The target is the Boreoeutheria peptidase M1 leukotriene A4 hydrolase/aminopeptidase C-terminal domain-containing protein, possibly a single domain of it.

Target sequence: RAGGATALSAGSGARLSPSPIAGEPLQRELQALAECGLAQQVSAEVAKWVRVNRRPRKRKRKDREEVFEKLLPDQLVLLLEHLLEQKTVTPRTLQSLERIYRLSEQDAEVRHRWCELIVKHKYTKAYRDVERFLQEDQAMGIYLYGELMLSEDPRQQHLALRCFELSREQMDKSSAEVVAEMLF

Starting nanobody, numbered sequentially like the target: QVQLVESGGGLVQAGGSLRLSCAASESIFSFFGIGWFRQAPGPEREFVATIELDDGTTYYRNSVKGRFTISRDNAKNTVYLQMNNMKPEDTAVYYCAARRTEGAAKAKYFDYWGQGTQVTVSS

Computed backbone of the complex, before any changes:
């Protein structure tokens, strides 16, 4: 969907330079290594989640547990974008994703992708997160309203209608008109 | 068989008021929602208002919000549409409709329809 992990800007642009005289070529090399490492970390994390998602429901006690890394917000966005490419993500996987990365408490860019996963896979247990996101972020929310209606799932359509009614007086007029055309 | 009977249509001057009634042949609590649609000259029935019958939640088309009020009388198995400050563009045949399942407020999701009642708003 988005560019691959290599498109992720590692952005750990913490000033690490111990020397003010370090040349520009050295700084570019350090940035490239940081970006490569952060992107490789996301790719490894994606692989872990794909394995978890494919495991049989009846897992034996002896099965190896995956160890998940702490990821930066930009890495979480890329991880979730890769997981959005999966045809099926099980409710157990979605529950683990939310728990391990505390997705409901992340910034808006991460929560947007989390909401897309919730909607795509009809993960009703987390519809409250969709409701909160639509009330809090009107700019990104218009896209999510479209996804809820496109599904033609009655419960998601009703969720969209309820959320719009709660927030429509707080929306700018043009945005409210766009969403209303989707719902009515 | 489910029957919905509209009444209260007629002629009204612009700025005036009219109240439509929709009497159901069975308990309105057997439905998820009951609402009103209208059809002016043209092919499509346009959503006007709906009420969800479990908790009384209401939804309105933008152009009528603030002017129209949908309500219910459980004892009479009747849903009302109070139309205030009417405009010529409100002229249409108004239909009562009901559905048994949750969903969007679009006509295609309503299973039961009344015969319609004409509302005409004169300038």
């Amino acid at each position: 969907r988005a560019g691959g992990a290599t498109a992720l800007s590692a952005g750990s642009g913490a000033r690490l330079s111990p020397s003010p005289i370090a040349g520009e070529p050295l700084q570019r090399e350090l940035q490239a290594l940081a970006e490569c490492g952060l992107a490789q970390q996301v790719s490894a994390e994606v692989a872990k989640w794909v394995r978890v998602n494919r495991r049989p429901r009846k897992r034996k006690r002896k099965d190896r547990e995956e160890v998940f890394e702490k990821l930066l917000p930009d890495q979480l966005v890329l991880l979730l974008e890769h997981l959005l490419e999966q045809k099926t993500v099980t409710p157990r996987t979605l529950q683990s994703l939310e728990r391990i990365y505390r997705l409901s408490e992340q910034d808006a860019e991460v929560r947007h992708r989390w909401c897309e996963l919730i909607v795509k896979h009809k993960y009703t247990k987390a519809y409250r997160d969709v409701e909160r996101f639509l009330q809090e972020d009107q700019a990104m929310g218009i896209y999510l309203y479209g996804e809820l209606m496109l599904s033609e799932d009655p419960r998601q359509q009703h969720l969209a209608l309820r959320c719009f009614e709660l927030s429509r007086e707080q929306m700018d007029k043009s945005s409210a008109e766009v969403v209303a055309e989707m719902l009515f | 068989q489910v029957q919905l009977v509209e009444s209260g249509g007629g002629l009204v001057q612009a700025g005036g008021s009219l109240r439509l009634s929709c009497a159901a042949s069975e308990s309105i609590f057997s439905f998820f929602g009951i609402g009103w649609f209208r059809q002016a000259p043209g092919p499509e029935r346009e959503f006007v208002a709906t009420i969800e019958l479990d908790d009384g939640t209401t939804y309105y088309r933008n152009s009528v919000k603030g002017r129209f009020t949908i309500s219910r009388d459980n004892a009479k198995n009747t849903v009302y549409l109070q139309m205030n400050n009417m405009k010529p563009e409100d002229t249409a045949v108004y239909y009562c409709a009901a559905r048994r399942t949750e969903g969007a407020a679009k006509a295609k999701y309503f299973d039961y329809w009344g015969q319609g009642t004409q509302v005409t708003v004169s300038s």

All structures and outcomes here are computed predictions, unverified by measurement.

## Variant 1

Binder Tyr59 (CDR2) and Tyr109 (CDR3) both become Phe. Tyr59 rests against target Leu161 and Glu165, while Tyr109 contacts and hydrogen-bonds to target Gln157. The predicted effect is weaker binding than the starting design, our initial incumbent. No reliable pose emerges, so either missing hydroxyl could be responsible.

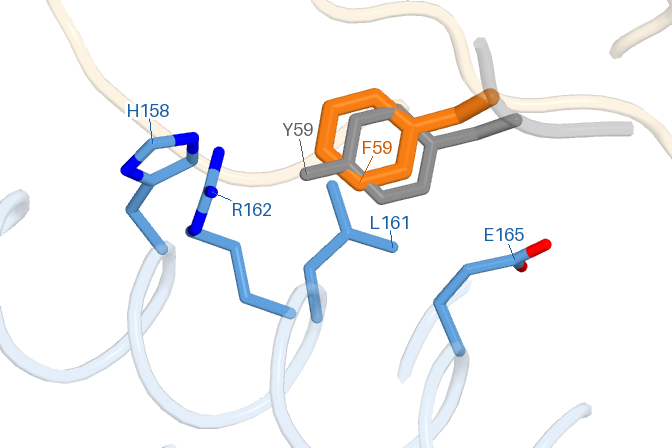
Tyr59 to Phe, with the old side chain gray, the new one orange, and target His158, Leu161, Arg162 and Glu165 blue. Dashes in these pictures mark polar contacts in a single prediction; the text goes by what most predictions agree on, which may be fewer bonds.

## Variant 2

Binder Tyr59, lying on target Leu161 and Glu165, goes to Leu alone. Relative to the incumbent, this is predicted to weaken the association. The placement is uncertain, but a shorter, branched side chain may cover this helix less well than a flat ring.

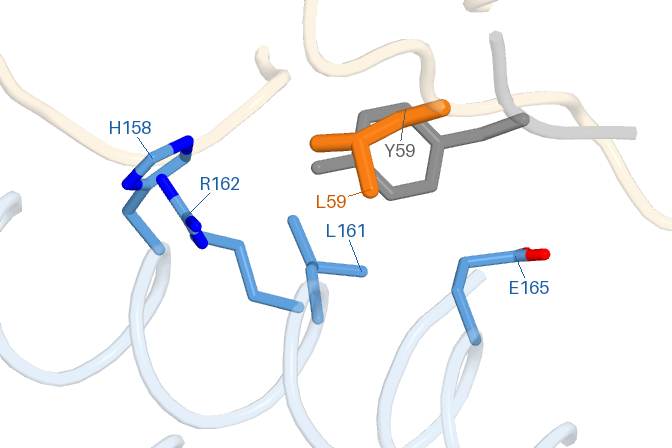
Tyr59 to Leu, beside target Leu161 and Glu165.

## Variant 3

Binder Tyr59 to His puts a smaller, more polar ring at the same site. This is expected to render the binder less potent than the incumbent. With no dependable pose, we can only infer that a ring alone is insufficient.

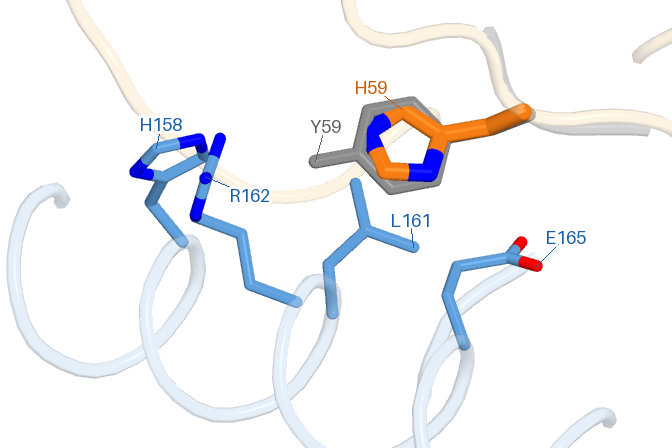
Tyr59 to His, beside target Leu161 and Glu165.

## Variant 4

Binder Tyr59, on target Leu161 and Glu165, goes to Trp, and Tyr109, bonded to target Gln157, goes to Arg. The computed effect is weaker binding. The complex is too uncertain to separate the added bulk from the added charge.

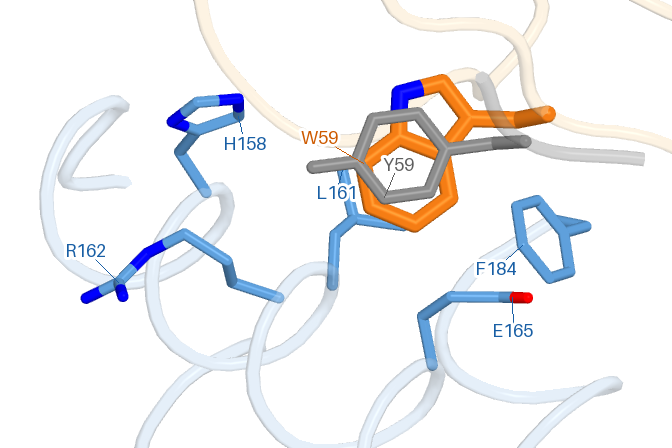
Tyr59 to Trp, near target Leu161, Glu165 and Phe184.

## Variant 5

Binder Tyr109, hydrogen-bonded to target Gln157, goes to Ile. The predicted association is essentially unaltered, and the incumbent stays. Ile only grazes Gln157, while binder Ala104 gains contact with target Met149. The hydrogen bond seems dispensable here, or the new contact offsets its loss.

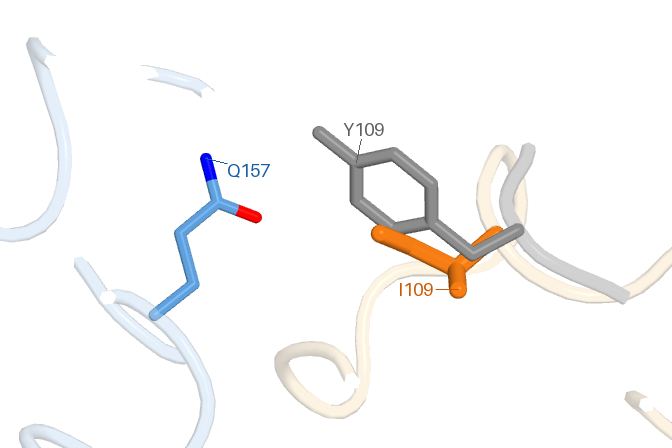
Tyr109 to Ile, beside target Gln157.

## Variant 6

Binder Tyr59 goes to Gln, and Glu102 (CDR3) to Ser. The former sits on target Leu161 and Glu165, the latter against Pro154, Arg155 and His158. The pair is predicted to make the binder less potent. No pose is trustworthy, though both replacements plausibly reduce the surface buried against the helix.

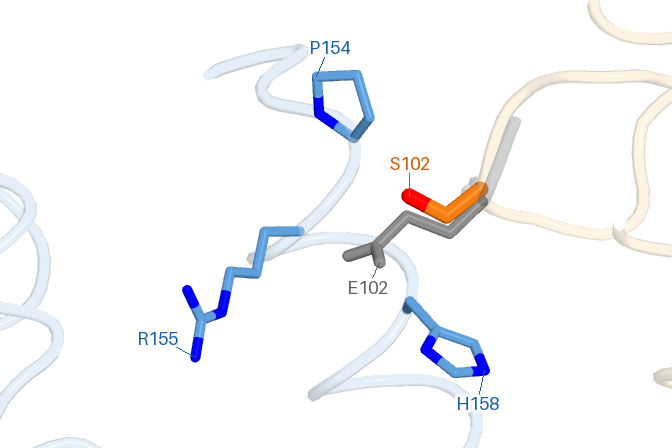
Glu102 to Ser, overlaid on the earlier pose, with target Pro154, Arg155 and His158.

## Variant 7

In CDR3, binder Gly103 goes to Leu and Ala104 to Gly. Gly103 skims target Pro154, His158 and Leu161, and Ala104 leans on Gln157. The predicted effect is stronger binding, and this becomes the incumbent.

Leu103 meets target Glu152, Asp153 and Pro154, and the Gly104 backbone hydrogen-bonds to Gln157. Binder Lys108 gains a salt bridge to Glu152, while binder Glu102 leaves Arg155 and His158. The loop appears to resettle, but neither replacement can be credited separately.

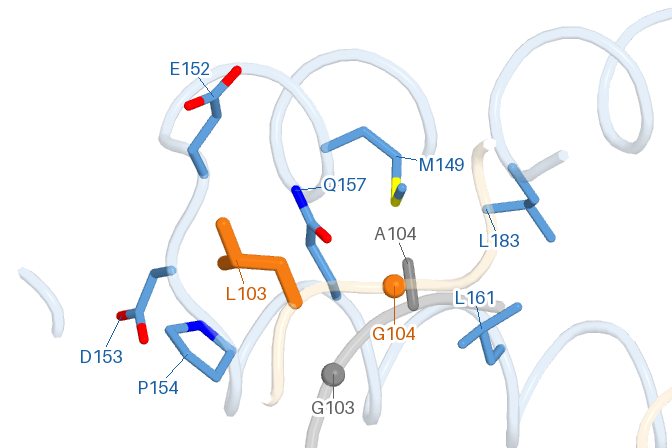
Gly103 to Leu and Ala104 to Gly, with target Glu152, Asp153, Pro154 and Gln157.

## Variant 8

Binder Ile34 (CDR1), which has no stable target contact, goes to Met. Leu103, against target Glu152, Asp153 and Pro154, returns to Gly. The pair is predicted to strengthen the association, and both are carried forward.

Met34 makes no lasting contact, and Gly103 only light ones. Binder Glu102 trades target Pro154 for Arg155 and His158, hydrogen-bonding to the histidine, while Gly104 loses its bond to Gln157. Adjacent glycines may let the loop seat Glu102 better, or Met34 may act from within the fold.

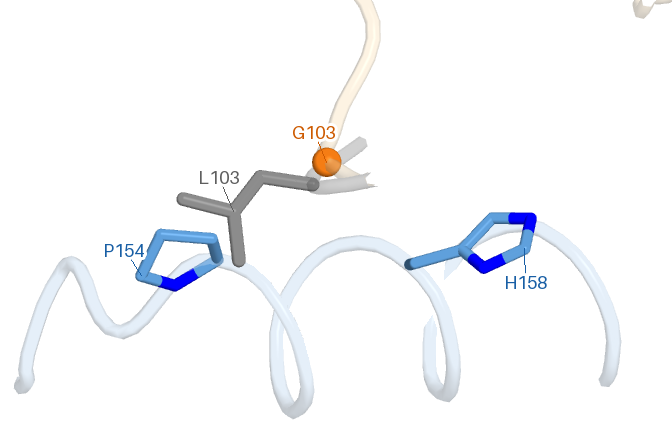
Leu103 to Gly, with the old binder overlaid on the new pose, near target Pro154 and His158.

## Variant 9

Binder Tyr59, now against target Leu161, Arg162 and Glu165, goes to Phe, and Lys106 (CDR3) to Arg. Lys106 hydrogen-bonds to the target Met182 backbone and lies along Leu183 and Phe184. These replacements are expected to leave the binder less potent than the incumbent.

Phe59 keeps the same neighbors. Arg106 retains the hydrogen bond but loses Leu183 and Phe184, perhaps because its broad tip fits poorly. The missing tyrosine hydroxyl could also contribute.

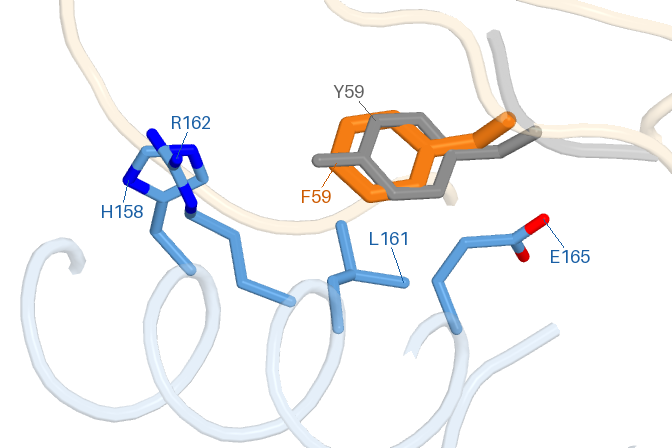
Tyr59 to Phe, beside target Leu161, Arg162 and Glu165.

## Variant 10

Binder Tyr59 goes to Thr and Gly104 to Ser. Tyr59 covers target Leu161, Arg162 and Glu165, while Gly104 brushes Pro154, Gln157, His158 and Leu161. The modelled effect is much weaker binding. No credible pose remains. Thr may be too short, and Ser may restrict the loop.

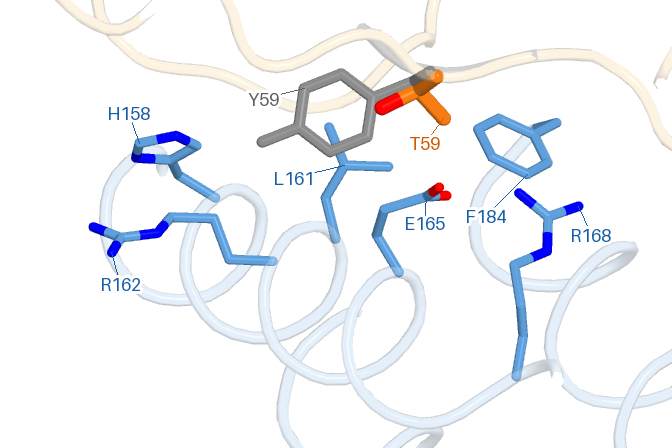
Tyr59 to Thr, overlaid on the earlier pose, with target Leu161, Arg162 and Glu165.

## Variant 11

Binder Gly33 (CDR1), which makes no persistent target contact, goes to Ser. Relative to the incumbent, the modelled association strengthens, and Ser33 is kept. It forms no steady contact either, so contacts do not explain the gain. Ser might stabilize the local backbone.

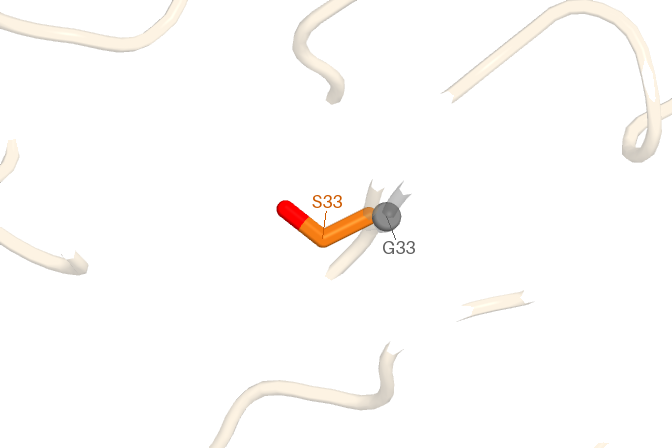
Gly33 to Ser, with no target residue close enough to draw.

## Variant 12

Binder Glu102, which lies against target Arg155 and His158 and hydrogen-bonds to the latter, goes to Leu. This is predicted to leave the binder about equally potent, and the incumbent stands. Leu touches both residues without the hydrogen bond, suggesting that filling this space matters more than charge.

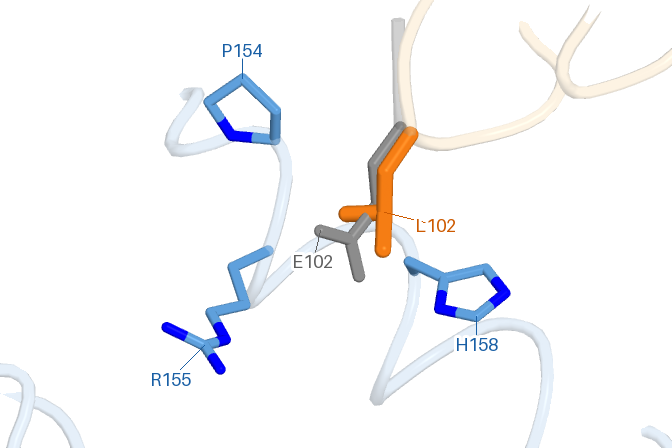
Glu102 to Leu, beside target Arg155 and His158.

## Variant 13

Binder Gly103, in glancing contact with target Pro154, Gln157, His158 and Leu161, goes to Asp. Tyr109, bonded to Gln157, goes to Gln. The expected effect is far weaker binding. The pose is unresolved. Asp might stiffen the loop or be repelled by target Glu152 and Asp153, but its effect is not isolated.

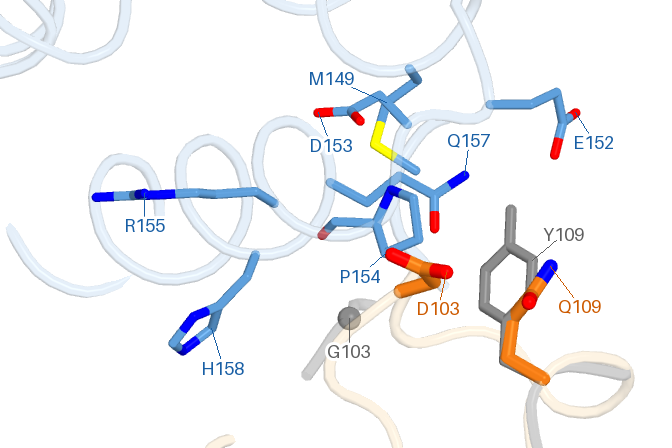
Gly103 to Asp and Tyr109 to Gln, overlaid on the earlier pose, with target Glu152, Asp153, Pro154 and Gln157.

## Variant 14

Binder Asp55 (CDR2), salt-bridged to target Arg162, goes to Glu, and Gly103, near Pro154, goes to Phe. The predicted association weakens sharply, with no reliable placement. The longer acid could misalign the bridge, or the ring could crowd the loop, although Leu was accommodated at 103 in an earlier background.

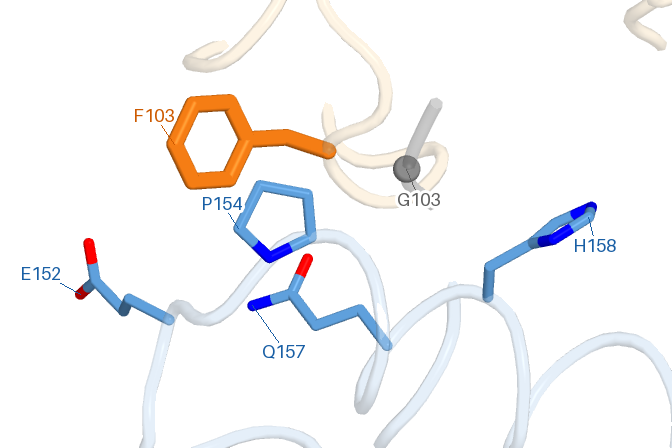
Gly103 to Phe, near target Glu152, Pro154, Gln157 and His158.

## Variant 15

Binder Gly103, in light contact around target Pro154, goes to Asp, and Tyr109, bonded to target Gln157, goes to Trp. This is predicted to render the binder far less potent. The pose is again undefined. Asp103 is shared with variant 13, making it the likelier suspect, though both also lose Tyr109.

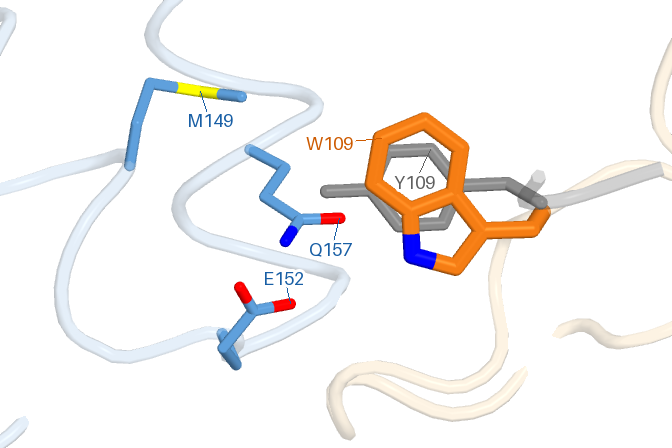
Tyr109 to Trp, overlaid on the earlier pose, with target Met149, Glu152 and Gln157.

## Variant 16

Binder Asp55, paired with target Arg162, goes to Thr, and Lys108 (CDR3), just reaching target Glu152, goes to Ser. Predicted binding is neither stronger nor weaker, so the incumbent remains. Neither new residue holds a target contact. The salt bridge appears expendable, perhaps because binder Glu52 and Thr57 also engage Arg162.

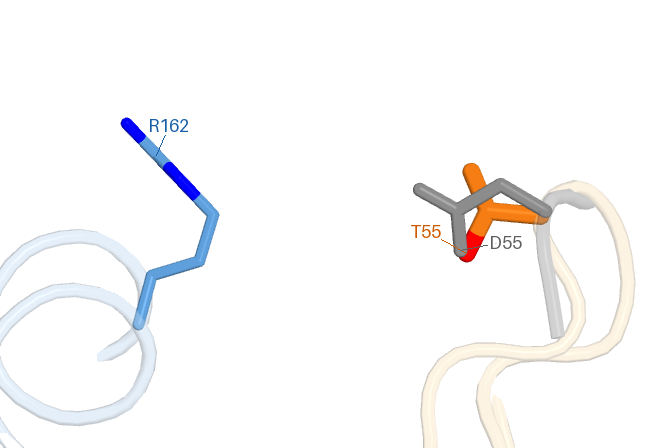
Asp55 to Thr, near target Arg162.

## Variant 17

Binder Phe32 (CDR1), resting on target His158, goes to Val, and Thr57 (CDR2), hydrogen-bonded to target Arg162, goes to Ala. The predicted association is greatly weakened.

Both contacts vanish. Binder Lys106 also loses target Met182, Leu183 and Phe184, while binder Lys65 settles against Arg168. These distant changes suggest that the whole binder shifts, though either replacement could be the cause.

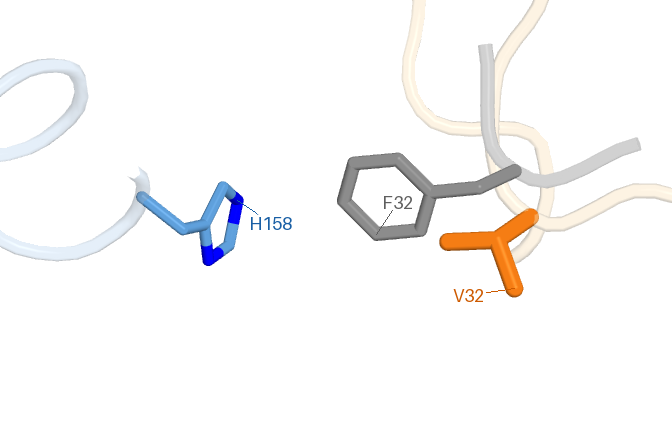
Phe32 to Val, near target His158.

## What the target favors

The best design is variant 11, carrying Gly33 to Ser, Ile34 to Met and Ala104 to Gly. It is predicted to bind far better than the start, with moderate confidence in its interface.

Final sequence: QVQLVESGGGLVQAGGSLRLSCAASESIFSFFSMGWFRQAPGPEREFVATIELDDGTTYYRNSVKGRFTISRDNAKNTVYLQMNNMKPEDTAVYYCAARRTEGGAKAKYFDYWGQGTQVTVSS

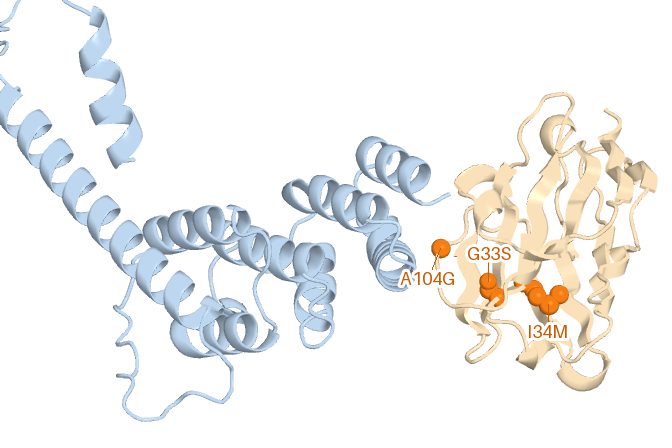
The final complex, with the target pale blue, the binder pale orange and side chains differing from the start as orange spheres.

The predictions favor a binder that covers the target helix from Arg155 to Arg168 and also holds the Met182 to Phe184 tail. On the helix, they favor Tyr at binder position 59, over Leu161, Arg162 and Glu165. Every variant replacing it fares worse, including Leu and His alone. Binder Phe32 on His158 and Thr57 bonded to Arg162 are best retained, although they are tested only together. Position 102 accepts Glu or Leu, both long enough to lie against Arg155 and His158.

At the tail, the model prefers binder Lys106, whose slender chain combines nonpolar contact with a bond to the target backbone. Binder Phe47 and Ala105 also meet Phe184. Binder Glu52 engages His158 and Arg162, while Tyr60, Asn62 and Lys65 make polar contacts around Glu165 and Arg168. Apart from Lys106, these positions are untested.

The predictions also favor glycines at binder positions 103 and 104, with Ser33 and Met34 behind the interface. They tolerate losing the Asp55 salt bridge or, in the starting design, the Tyr109 hydrogen bond. They disfavor the combinations containing Asp or Phe at 103, Ser at 104 or Arg at 106, and losing the Phe32 and Thr57 contacts together.